# Fitting an antibody to the helices of a DNA-binding protein

A helical surface studded with charges poses an awkward chemical problem. Its lysines and glutamates are well served by water, and its hydrophobic side chains lie among them, so a binder has to cover the greasy parts without leaving a buried charge unpaired. The target here was a DNA-binding protein, possibly a single domain of it, and the binder was an antibody Fv.

Target sequence: MSTSNDDELSMLRNQRKLELQKQIEAQASKQVEAEFAEHQKQVENSAIDSAMKKLLTPDARSRLATISLATPERSNQIKQSIIHMYESKSFKPPMSDKQLKSLLLSQSKSRHSASIRRI

Starting design: VH: EVQLVQSGAEVKKPGASVKVSCKASGYTFTNFYIHWVRQAPGQGLEWMGRIYLGDSSANYAQKFQGRVTMTRDTSISTAYMELSRLRSDDTAVYYCARYPSYYWGQGTLVTVSS VL: QSVLTQPPSVSEAPRQRVTISCSGSSSNSGTDLVHWYQQLPGKAPKLLIYYDDFLQAGVSDRFSGSKSGTSASLAISGLQSEDEADYYCAAGITSDNEDVFGGGTKLTVL

Backbone model:
């Protein structure tokens, strides 16, 4: 079938242009969503760190900062656990360094048991 | 800019139940509390309870104990509040809110009328 | 009955400073850390101050919080007409494992 009509070629080019426009708009929307999610994460992390100033003694915060150097994901989980414990009324702030050490030891025993579990 | 999207308005008869959903957007659904707060027309905010998204544990205000159930489905990042045995004074806007950043849903109007 | 007491209303002129109090009963206050919310007419509440005195991201530093004993305060400086809203404090009740809101304060800027 011959496409000798300039109007048909122009319509095909316009269809490709529209498809490209939609792809560019979809990618831009995904990037905006990703940038928003990252900003929200930064706001939440800042709020969590501010909470640590109220929920932990200075010595306990220093210990947690040391953990953050080695294992940032574990440090974040510990911070969220402390907030959870406060929200459930499980301790009276501020948590001492001794209380934090006890929490860390109980979590280490749990992780150690899970990692040696047989198939 | 809404980070918690709630289900639409509901009209219920006395004695019925309502289940309001609260869908979170974001990457860290399971490590937060969702609080449920209601506001009757012209009134203040009233705390109903909270659920920890990590393990589904919940605490309810004594006023709602026995009538409210809070649940979540982590696979779709959604929390739920169900209030049973509705009465006319349960007419309110129901909000979900996420701690620690305290983003609030847009609210769900529940109207209880015969 | 709220265990956090707020004045029902306050008013102040533009560009002035206002404070809104939030006090708990000593017998059941459990007011460890206090949060403050702004509710504009027809809108969901918005967090202003958390954990007594931390300013939420994106909130003007005209807002500040403080706490002394069982009494917390929200201060708003440089009052503007868009500050007309209802303001709520919130805190935990340790003995009941519950949270509570104050009754709310209607701010009028005259």
């Amino acid at each position: 079938m011959s496409t000798s009509n300039d109007d048909e070629l122009s319509m095909l080019r316009n269809q490709r242009k529209l498809e490209l426009q939609k792809q560019i708009e979809a990618q831009a929307s995904k990037q905006v969503e990703a940038e928003f999610a990252e900003h929200q994460k930064q706001v939440e992390n800042s709020a969590i760190d501010s909470a640590m100033k109220k929920l932990l003694t200075p010595d306990a915060r220093s210990r947690l900062a040391t953990i953050s150097l080695a294992t940032p994901e574990r440090s974040n989980q510990i911070k969220q656990s402390i907030i959870h414990m406060y929200e459930s009324k499980s301790f009276k702030p501020p948590m001492s360094d001794k209380q934090l050490k006890s929490l860390l030891l109980s979590q280490s025993k749990s992780r150690h048991s899970a990692s040696i579990r047989r198939i | 800019e809404v980070q918690l999207v709630q289900s639409g308005a509901e009209v219920k008869k006395p004695g019925a139940s309502v289940k309001v959903s609260c869908k979170a957007s974001g990457y860290t659904f399971t490590n937060f509390y969702i609080h449920w707060v209601r506001q009757a027309p012209g009134q203040g905010l009233e705390w109903m309870g909270r659920i920890y998204l990590g393990d589904s544990s919940a605490n309810y205000a004594q006023k709602f104990q026995g009538r409210v159930t809070m649940t979540r489905d982590t696979s779709i990042s959604t929390a739920y509040m169900e209030l049973s045995r509705l009465r006319s004074d349960d007419t309110a806007v129901y909000y979900c809110a996420r701690y620690p950043s305290y983003y609030w849903g847009q609210g769900t109007l529940v109207t209880v009328s015969s | 009955q709220s265990v956090l007491t707020q004045p029902p209303s306050v008013s102040e002129a533009p560009r002035q400073r206002v404070t809104i109090s939030c006090s708990g009963s000593s017998s059941n206050s459990g007011t460890d850390l206090v949060h403050w919310y702004q509710q504009l007419p027809g809108k969901a509440p918005k967090l202003l101050i958390y954990y007594d005195d931390f300013l939420q991201a994106g909130v003007s530093d005209r807002f500040s919080g403080s706490k002394s004993g069982t009494s917390a305060s929200l201060a708003i400086s440089g009052l503007q007409s868009e500050d007309e809203a209802d303001y709520y404090c919130a805190a935990g009740i340790t003995s009941d494992n519950e949270d509570v809101f104050g009754g709310g304060t209607k701010l009028t800027v005259l």

HC and LC mark the antibody's heavy and light chains, with residues numbered sequentially along each chain rather than by an antibody scheme. Every structure and outcome below was computed, and none was checked by experiment.

In the starting model, the HC lay against target F36, Q40, E44, Q80, H84 and E87. The LC covered the helical stretch from target V43 to L55, along with Y86 and the loop residue K89. A script chose the swaps, and each variant was built on the best design so far and compared with it.

1. LC T94L + LC D96S changed two positions in CDR-L3, where T94 grazed target K89 and D96 had no steady partner. The pair was predicted to be beneficial and became the best design so far. LC L94 packed against target K89 and K92, while S96 made no lasting contact. A lysine carries a long hydrocarbon stem beneath its charge, and leucine may have covered those stems better than threonine, though the two swaps were not tested apart.

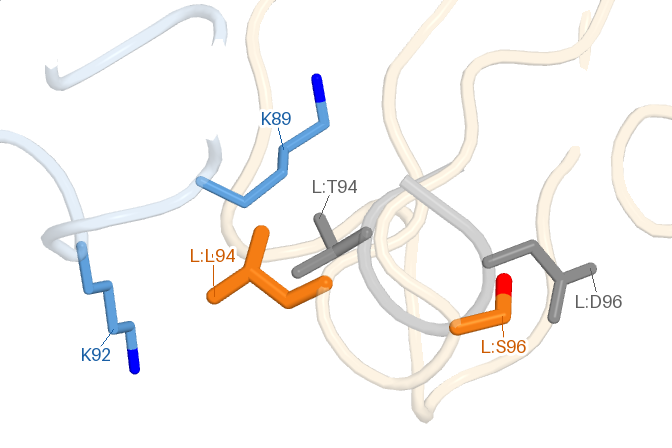
LC T94L + LC D96S near target K89 and K92, with old side chains in gray, new ones in orange and target residues in blue. Each close-up shows one of several predicted models, with close polar atoms joined by dashes; the text goes by what most predictions agree on, which may be fewer bonds.

2. In HC Y52N + LC T31Y, the CDR-H2 tyrosine had been resting on target H84, and the CDR-L1 threonine had only brushed K92. This variant ranked far lower and was dropped. HC N52 hardly reached the histidine, and LC Y31 found no stable partner. Losing a broad ring against target H84 is a plausible cause, but the added bulk in CDR-L1 could share the blame.

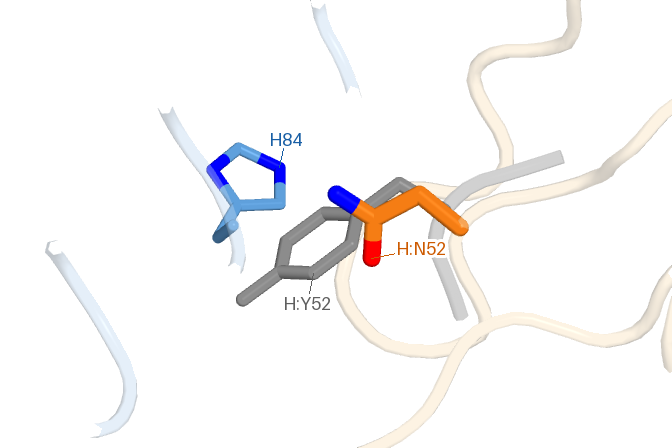
HC Y52N beside target H84.

3. HC G26Y + LC G92S replaced two glycines, one in CDR-H1 with no steady contact and one in CDR-L3 at the edge of target K89. The combination was predicted to be deleterious and was not kept. HC Y26 packed on target F36 and Q40 and LC S92 hydrogen-bonded to K89, but LC L33 lost a backbone hydrogen bond to target Y86. Glycine allows backbone shapes that other residues resist, so the new contacts may have come at the price of loop strain.

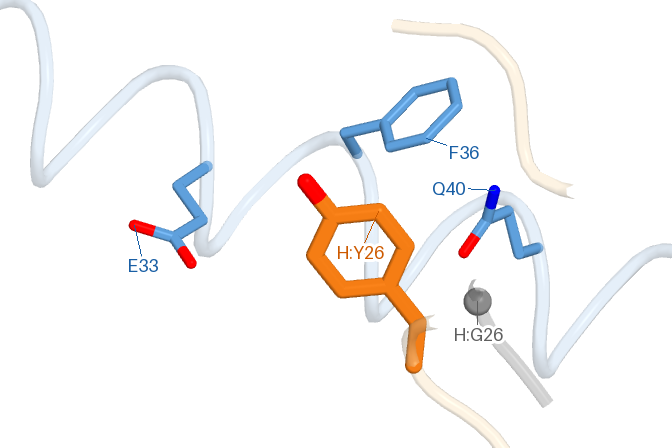
HC G26Y with target E33, F36 and Q40.

4. Three swaps came together in HC Y33Q + LC D52A + LC N97K. HC Y33 had packed on target H84, E87 and S88, LC D52 had skimmed K54, and LC N97 had leaned on K89. The variant ranked far lower and was discarded, and the model could not place it reliably on the target. Without contacts to inspect, one can only suspect the lost ring, or the shift toward positive charge next to two target lysines.

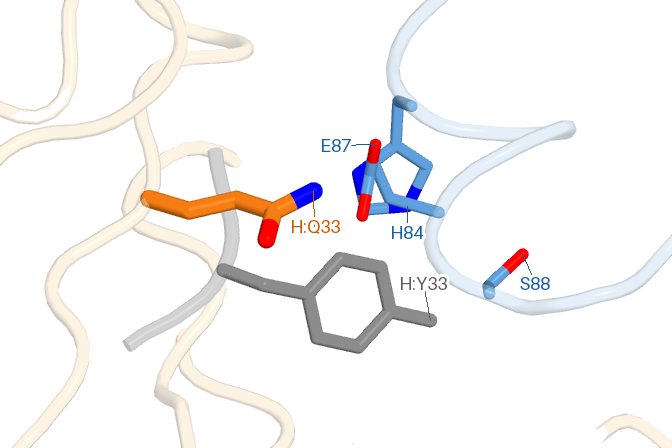
The site of HC Y33Q, with target H84, E87 and S88.

5. HC Y33F + HC P100L + LC L55R again involved the tyrosine on target H84, E87 and S88. P100, in CDR-H3, made only glancing contact with target E87, and L55, in CDR-L2, had none that lasted. Predicted to be advantageous, all three swaps were carried forward. HC F33 still packed on target H84 and E87, HC L100 reached I83, and LC R55 stayed clear of the interface. Leucine against isoleucine is a natural hydrophobic match and a likely contributor, although no variant isolated it.

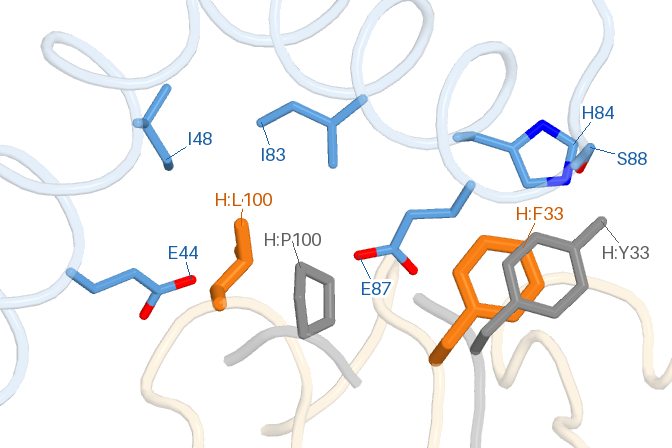
HC Y33F + HC P100L among target E44, I48, I83, H84, E87 and S88.

6. HC N31L + LC L33Y altered the first loop of each chain. HC N31 just reached target Q80, while LC L33 packed on K54 and Y86 and hydrogen-bonded to Y86 through its backbone. The result was predicted to be neutral, so the best design so far stood. LC Y33 kept those contacts, adding packing on target P93 and a hydrogen bond to the K54 backbone. HC L31 had no steady partner, and LC L94 slipped off target K92, so gains and losses may have cancelled.

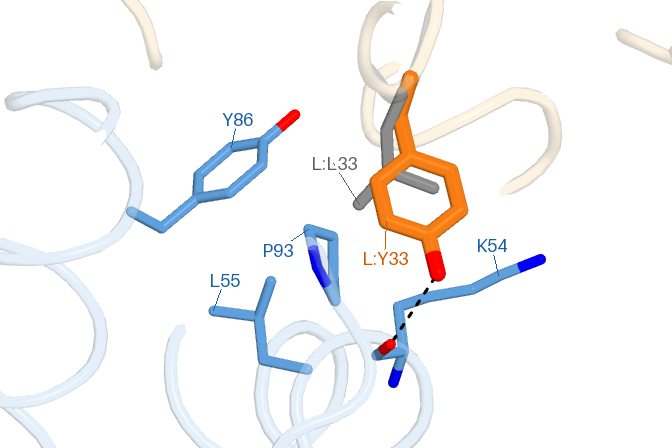
LC L33Y with target K54, L55, Y86 and P93.

7. Before HC Y99T + LC T31D, the CDR-H3 tyrosine lay against target E87 and the CDR-L1 threonine had no steady contact. This variant ranked higher and took over as the best design so far. The smaller HC T99 still packed on target E87. LC D31 packed against target K92 and formed a salt bridge with it, while LC L94 lost its contact with that lysine. Pairing the charge may have been worth more than covering the stem, though the HC swap could also have helped.

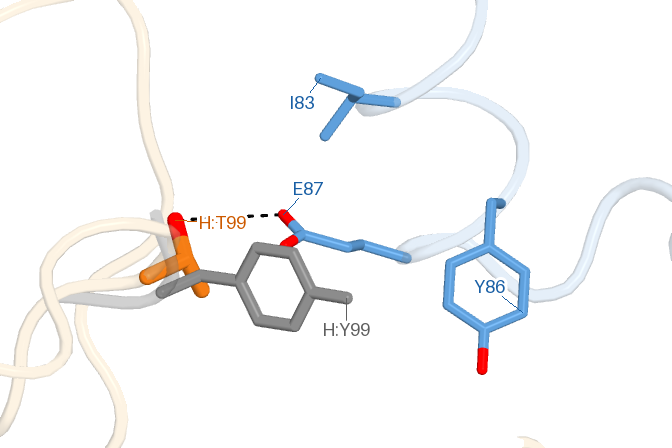
HC Y99T near target I83, Y86 and E87.

8. LC G92N + LC I93L swapped neighbors in CDR-L3, both in faint contact with target K89. Together they were predicted to be damaging, and neither was retained. LC N92 packed on target Y86 and hydrogen-bonded to K89, as did the backbone of L93. However, LC D32 lost both its hydrogen bond and its packing with target Y86, and LC L94 moved from K89 to P93. The asparagine seems to have disturbed an arrangement that already fitted.

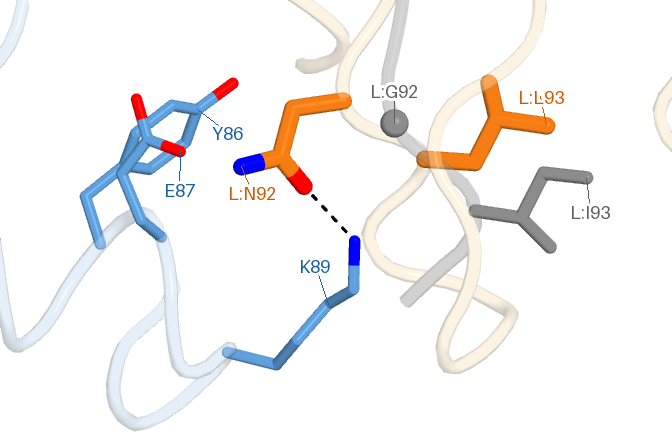
LC G92N + LC I93L beside target Y86, E87 and K89.

9. HC N31T + HC F32Y + LC G92N combined the same glycine swap near target K89 with two in CDR-H1, where N31 grazed Q80 and F32 had no regular partner. The set was predicted to be strongly deleterious and was rejected. HC T31 remained marginal, while Y32 packed on target E44 and hydrogen-bonded to it. LC N92 again engaged target Y86 and K89, and this time both LC D32 and LC Y51 let go of Y86. That repeated disturbance cast suspicion on the asparagine.

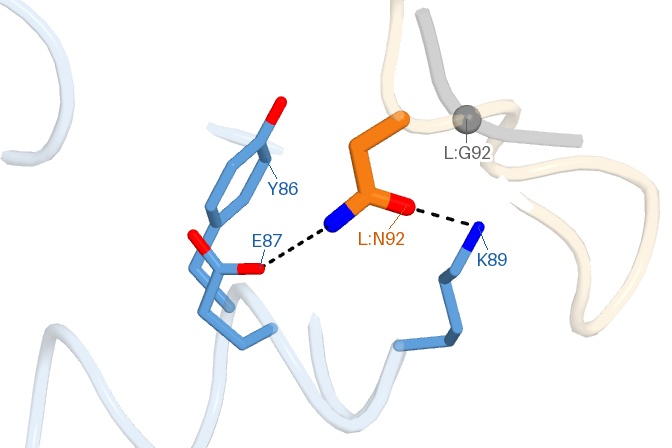
LC G92N with target Y86, E87 and K89.

10. HC N31T + HC F32Y came next without the LC swap, replacing the asparagine at the fringe of target Q80 and the unengaged phenylalanine. The pair was predicted to be tolerated, ranking about level with the best design so far, and was not adopted. HC T31 still only brushed target Q80, and Y32 hydrogen-bonded to E44, an exposed bond that may offer little over water. Since variant 9 differed only by LC G92N, that swap accounted for the large drop in this background.

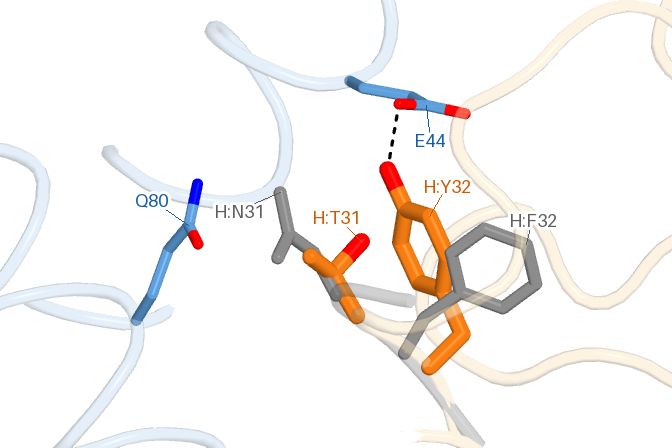
HC N31T + HC F32Y with target E44 and Q80.

11. HC F33Y + HC L100R + LC D32S changed three engaged residues. HC F33 sat on target H84 and E87, HC L100 by now packed on both I48 and I83, and LC D32 packed on Y86 and hydrogen-bonded to it. The ranking hardly moved, and the swaps were left behind. HC Y33 regained target S88, and R100 gave up I48 but kept I83, adding a hydrogen bond to Q80 and a salt bridge with E87. LC S32 barely reached target Y86. Arginine's long stem and charged tip may have made up for the losses.

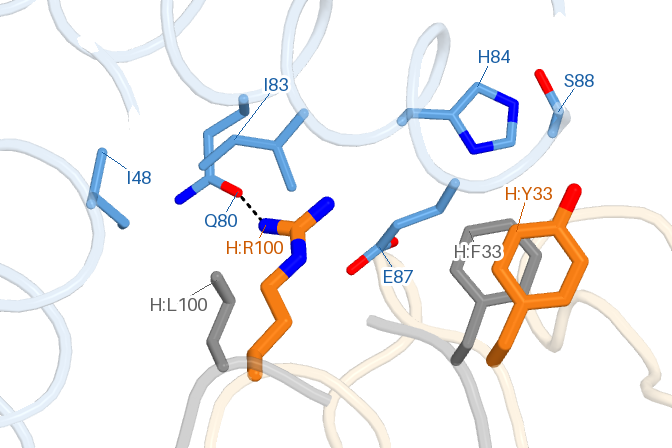
HC L100R + HC F33Y among target I48, Q80, I83, H84, E87 and S88.

12. In HC F33M + LC F54L + LC Q56P, the HC ring had covered target H84 and E87. In CDR-L2, F54 had packed on target S50, K53 and K54, and Q56 had skimmed V43. This trio was predicted to be neutral and did not displace the best design so far. HC M33 held only target E87, LC L54 kept S50 and K54, and LC P56 made no steady contact. Nonpolar side chains apparently sufficed in place of both rings, perhaps helped by new contacts such as HC Y27 on target E44.

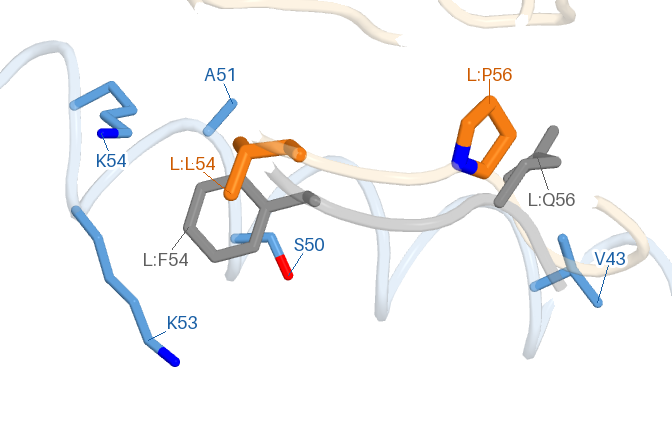
LC F54L + LC Q56P along target V43, S50, A51, K53 and K54.

13. LC L33Y + LC Y51R + LC D99Q touched all three LC loops. L33 had packed on target K54 and Y86, Y51 had spanned A51, K54, L55 and Y86, and D99 had formed a salt bridge with K89. The variant ranked far lower and was set aside. The antibody adopted a different pose, with LC R51 hydrogen-bonded to target S29, Q99 grazing E25 and Y33 without a partner. Because LC L33Y had been tolerated in variant 6, the likelier culprits were the positive charge brought toward target K54 in place of a ring, and the lost salt bridge.

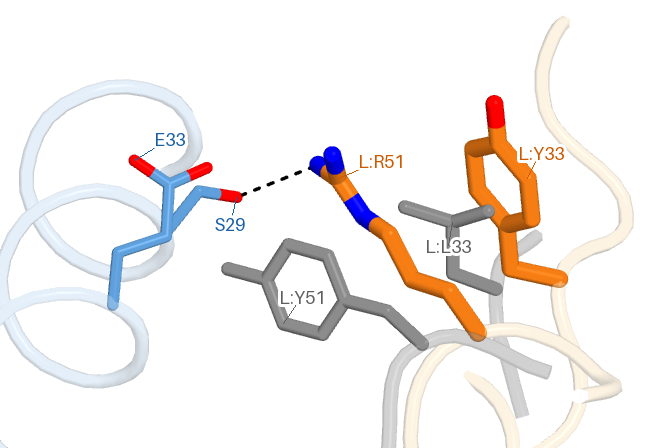
LC Y51R + LC L33Y with target S29 and E33, the old binder laid onto the new pose.

14. HC F32Y + LC G92N paired the CDR-H1 phenylalanine, which lacked a steady contact, with the glycine bordering target K89. The two were predicted to be deleterious and were not kept. HC Y32 packed on and hydrogen-bonded to target E44, while LC N92 packed on Y86 and hydrogen-bonded to K89. LC D32 and Y51 both lost target Y86. Loss of the D32 contact alone is probably not the explanation, since variant 11 tolerated it, and the loop may simply need glycine's small size or flexibility.

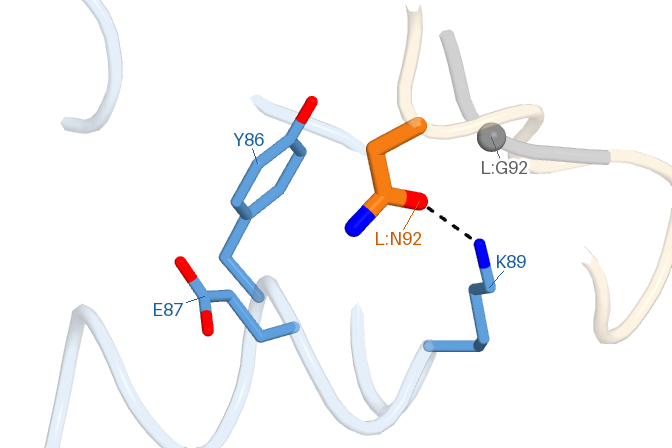
LC G92N next to target Y86, E87 and K89.

15. HC Y102I + LC G92N replaced a CDR-H3 tyrosine that lightly touched target E87, along with the glycine near K89. This pairing was predicted to be severely damaging and was dropped. HC I102 had no stable contact, and HC L100 left target I83 and picked up A47. LC N92 once more engaged target Y86 and K89 as LC D32 lost Y86. The drop exceeded those of variants 8 and 14, hinting that HC Y102 helped support its loop.

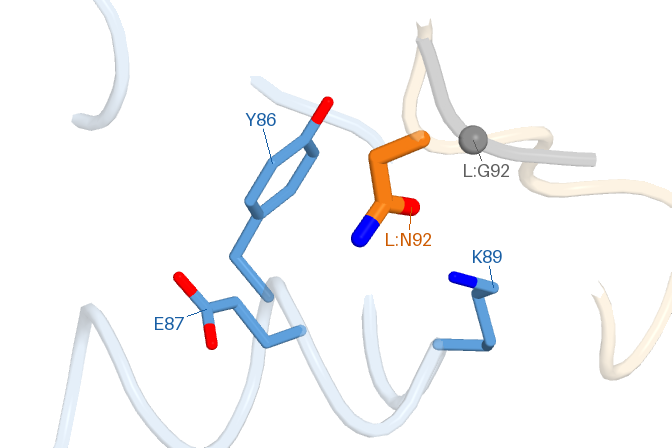
LC G92N against target Y86, E87 and K89.

The best design overall was variant 7, which carried HC Y33F + HC Y99T + HC P100L + LC T31D + LC L55R + LC T94L + LC D96S. It ranked far higher than the starting design, and its predicted interface was of moderate confidence.

Final design: VH: EVQLVQSGAEVKKPGASVKVSCKASGYTFTNFFIHWVRQAPGQGLEWMGRIYLGDSSANYAQKFQGRVTMTRDTSISTAYMELSRLRSDDTAVYYCARTLSYYWGQGTLVTVSS VL: QSVLTQPPSVSEAPRQRVTISCSGSSSNSGDDLVHWYQQLPGKAPKLLIYYDDFRQAGVSDRFSGSKSGTSASLAISGLQSEDEADYYCAAGILSSNEDVFGGGTKLTVL

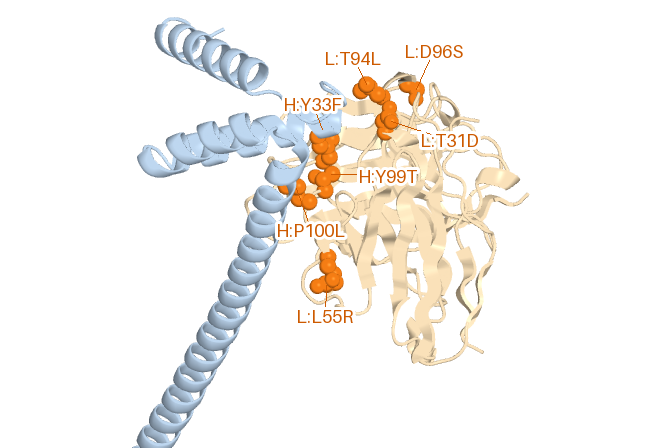
The whole final complex, with the target in pale blue, the binder in pale orange and side chains that differ from the start as orange spheres.

For this target, the predictions favor nonpolar packing on the helices and acidic partners for the lysines. On the HC side, that means a ring at position 52 against target H84, and phenylalanine, tyrosine or methionine at 33 against E87. Position 100 suits a side chain long enough to reach target I83, whether leucine or arginine, while HC R98 pairs with target E44. On the LC side, Y51 and hydrophobic residues at 33 and 54 cover the patch around target K54, L55 and Y86, and L94 lies along K89. LC D31, D53 and D99 meet target K92, K54 and K89, respectively. Most of these preferences are inferred from grouped swaps or from contacts that were never varied.

The clearest warning from the predictions is to leave LC G92 alone, since every variant that replaced it ranked lower despite a new hydrogen bond to target K89. They also argue, less directly, against positive charges facing the target's lysines and against giving up the rings at HC 52, HC 102 and LC 51. Extra contacts were not enough to raise a design's rank, and the favored additions were those that fitted around the existing interface.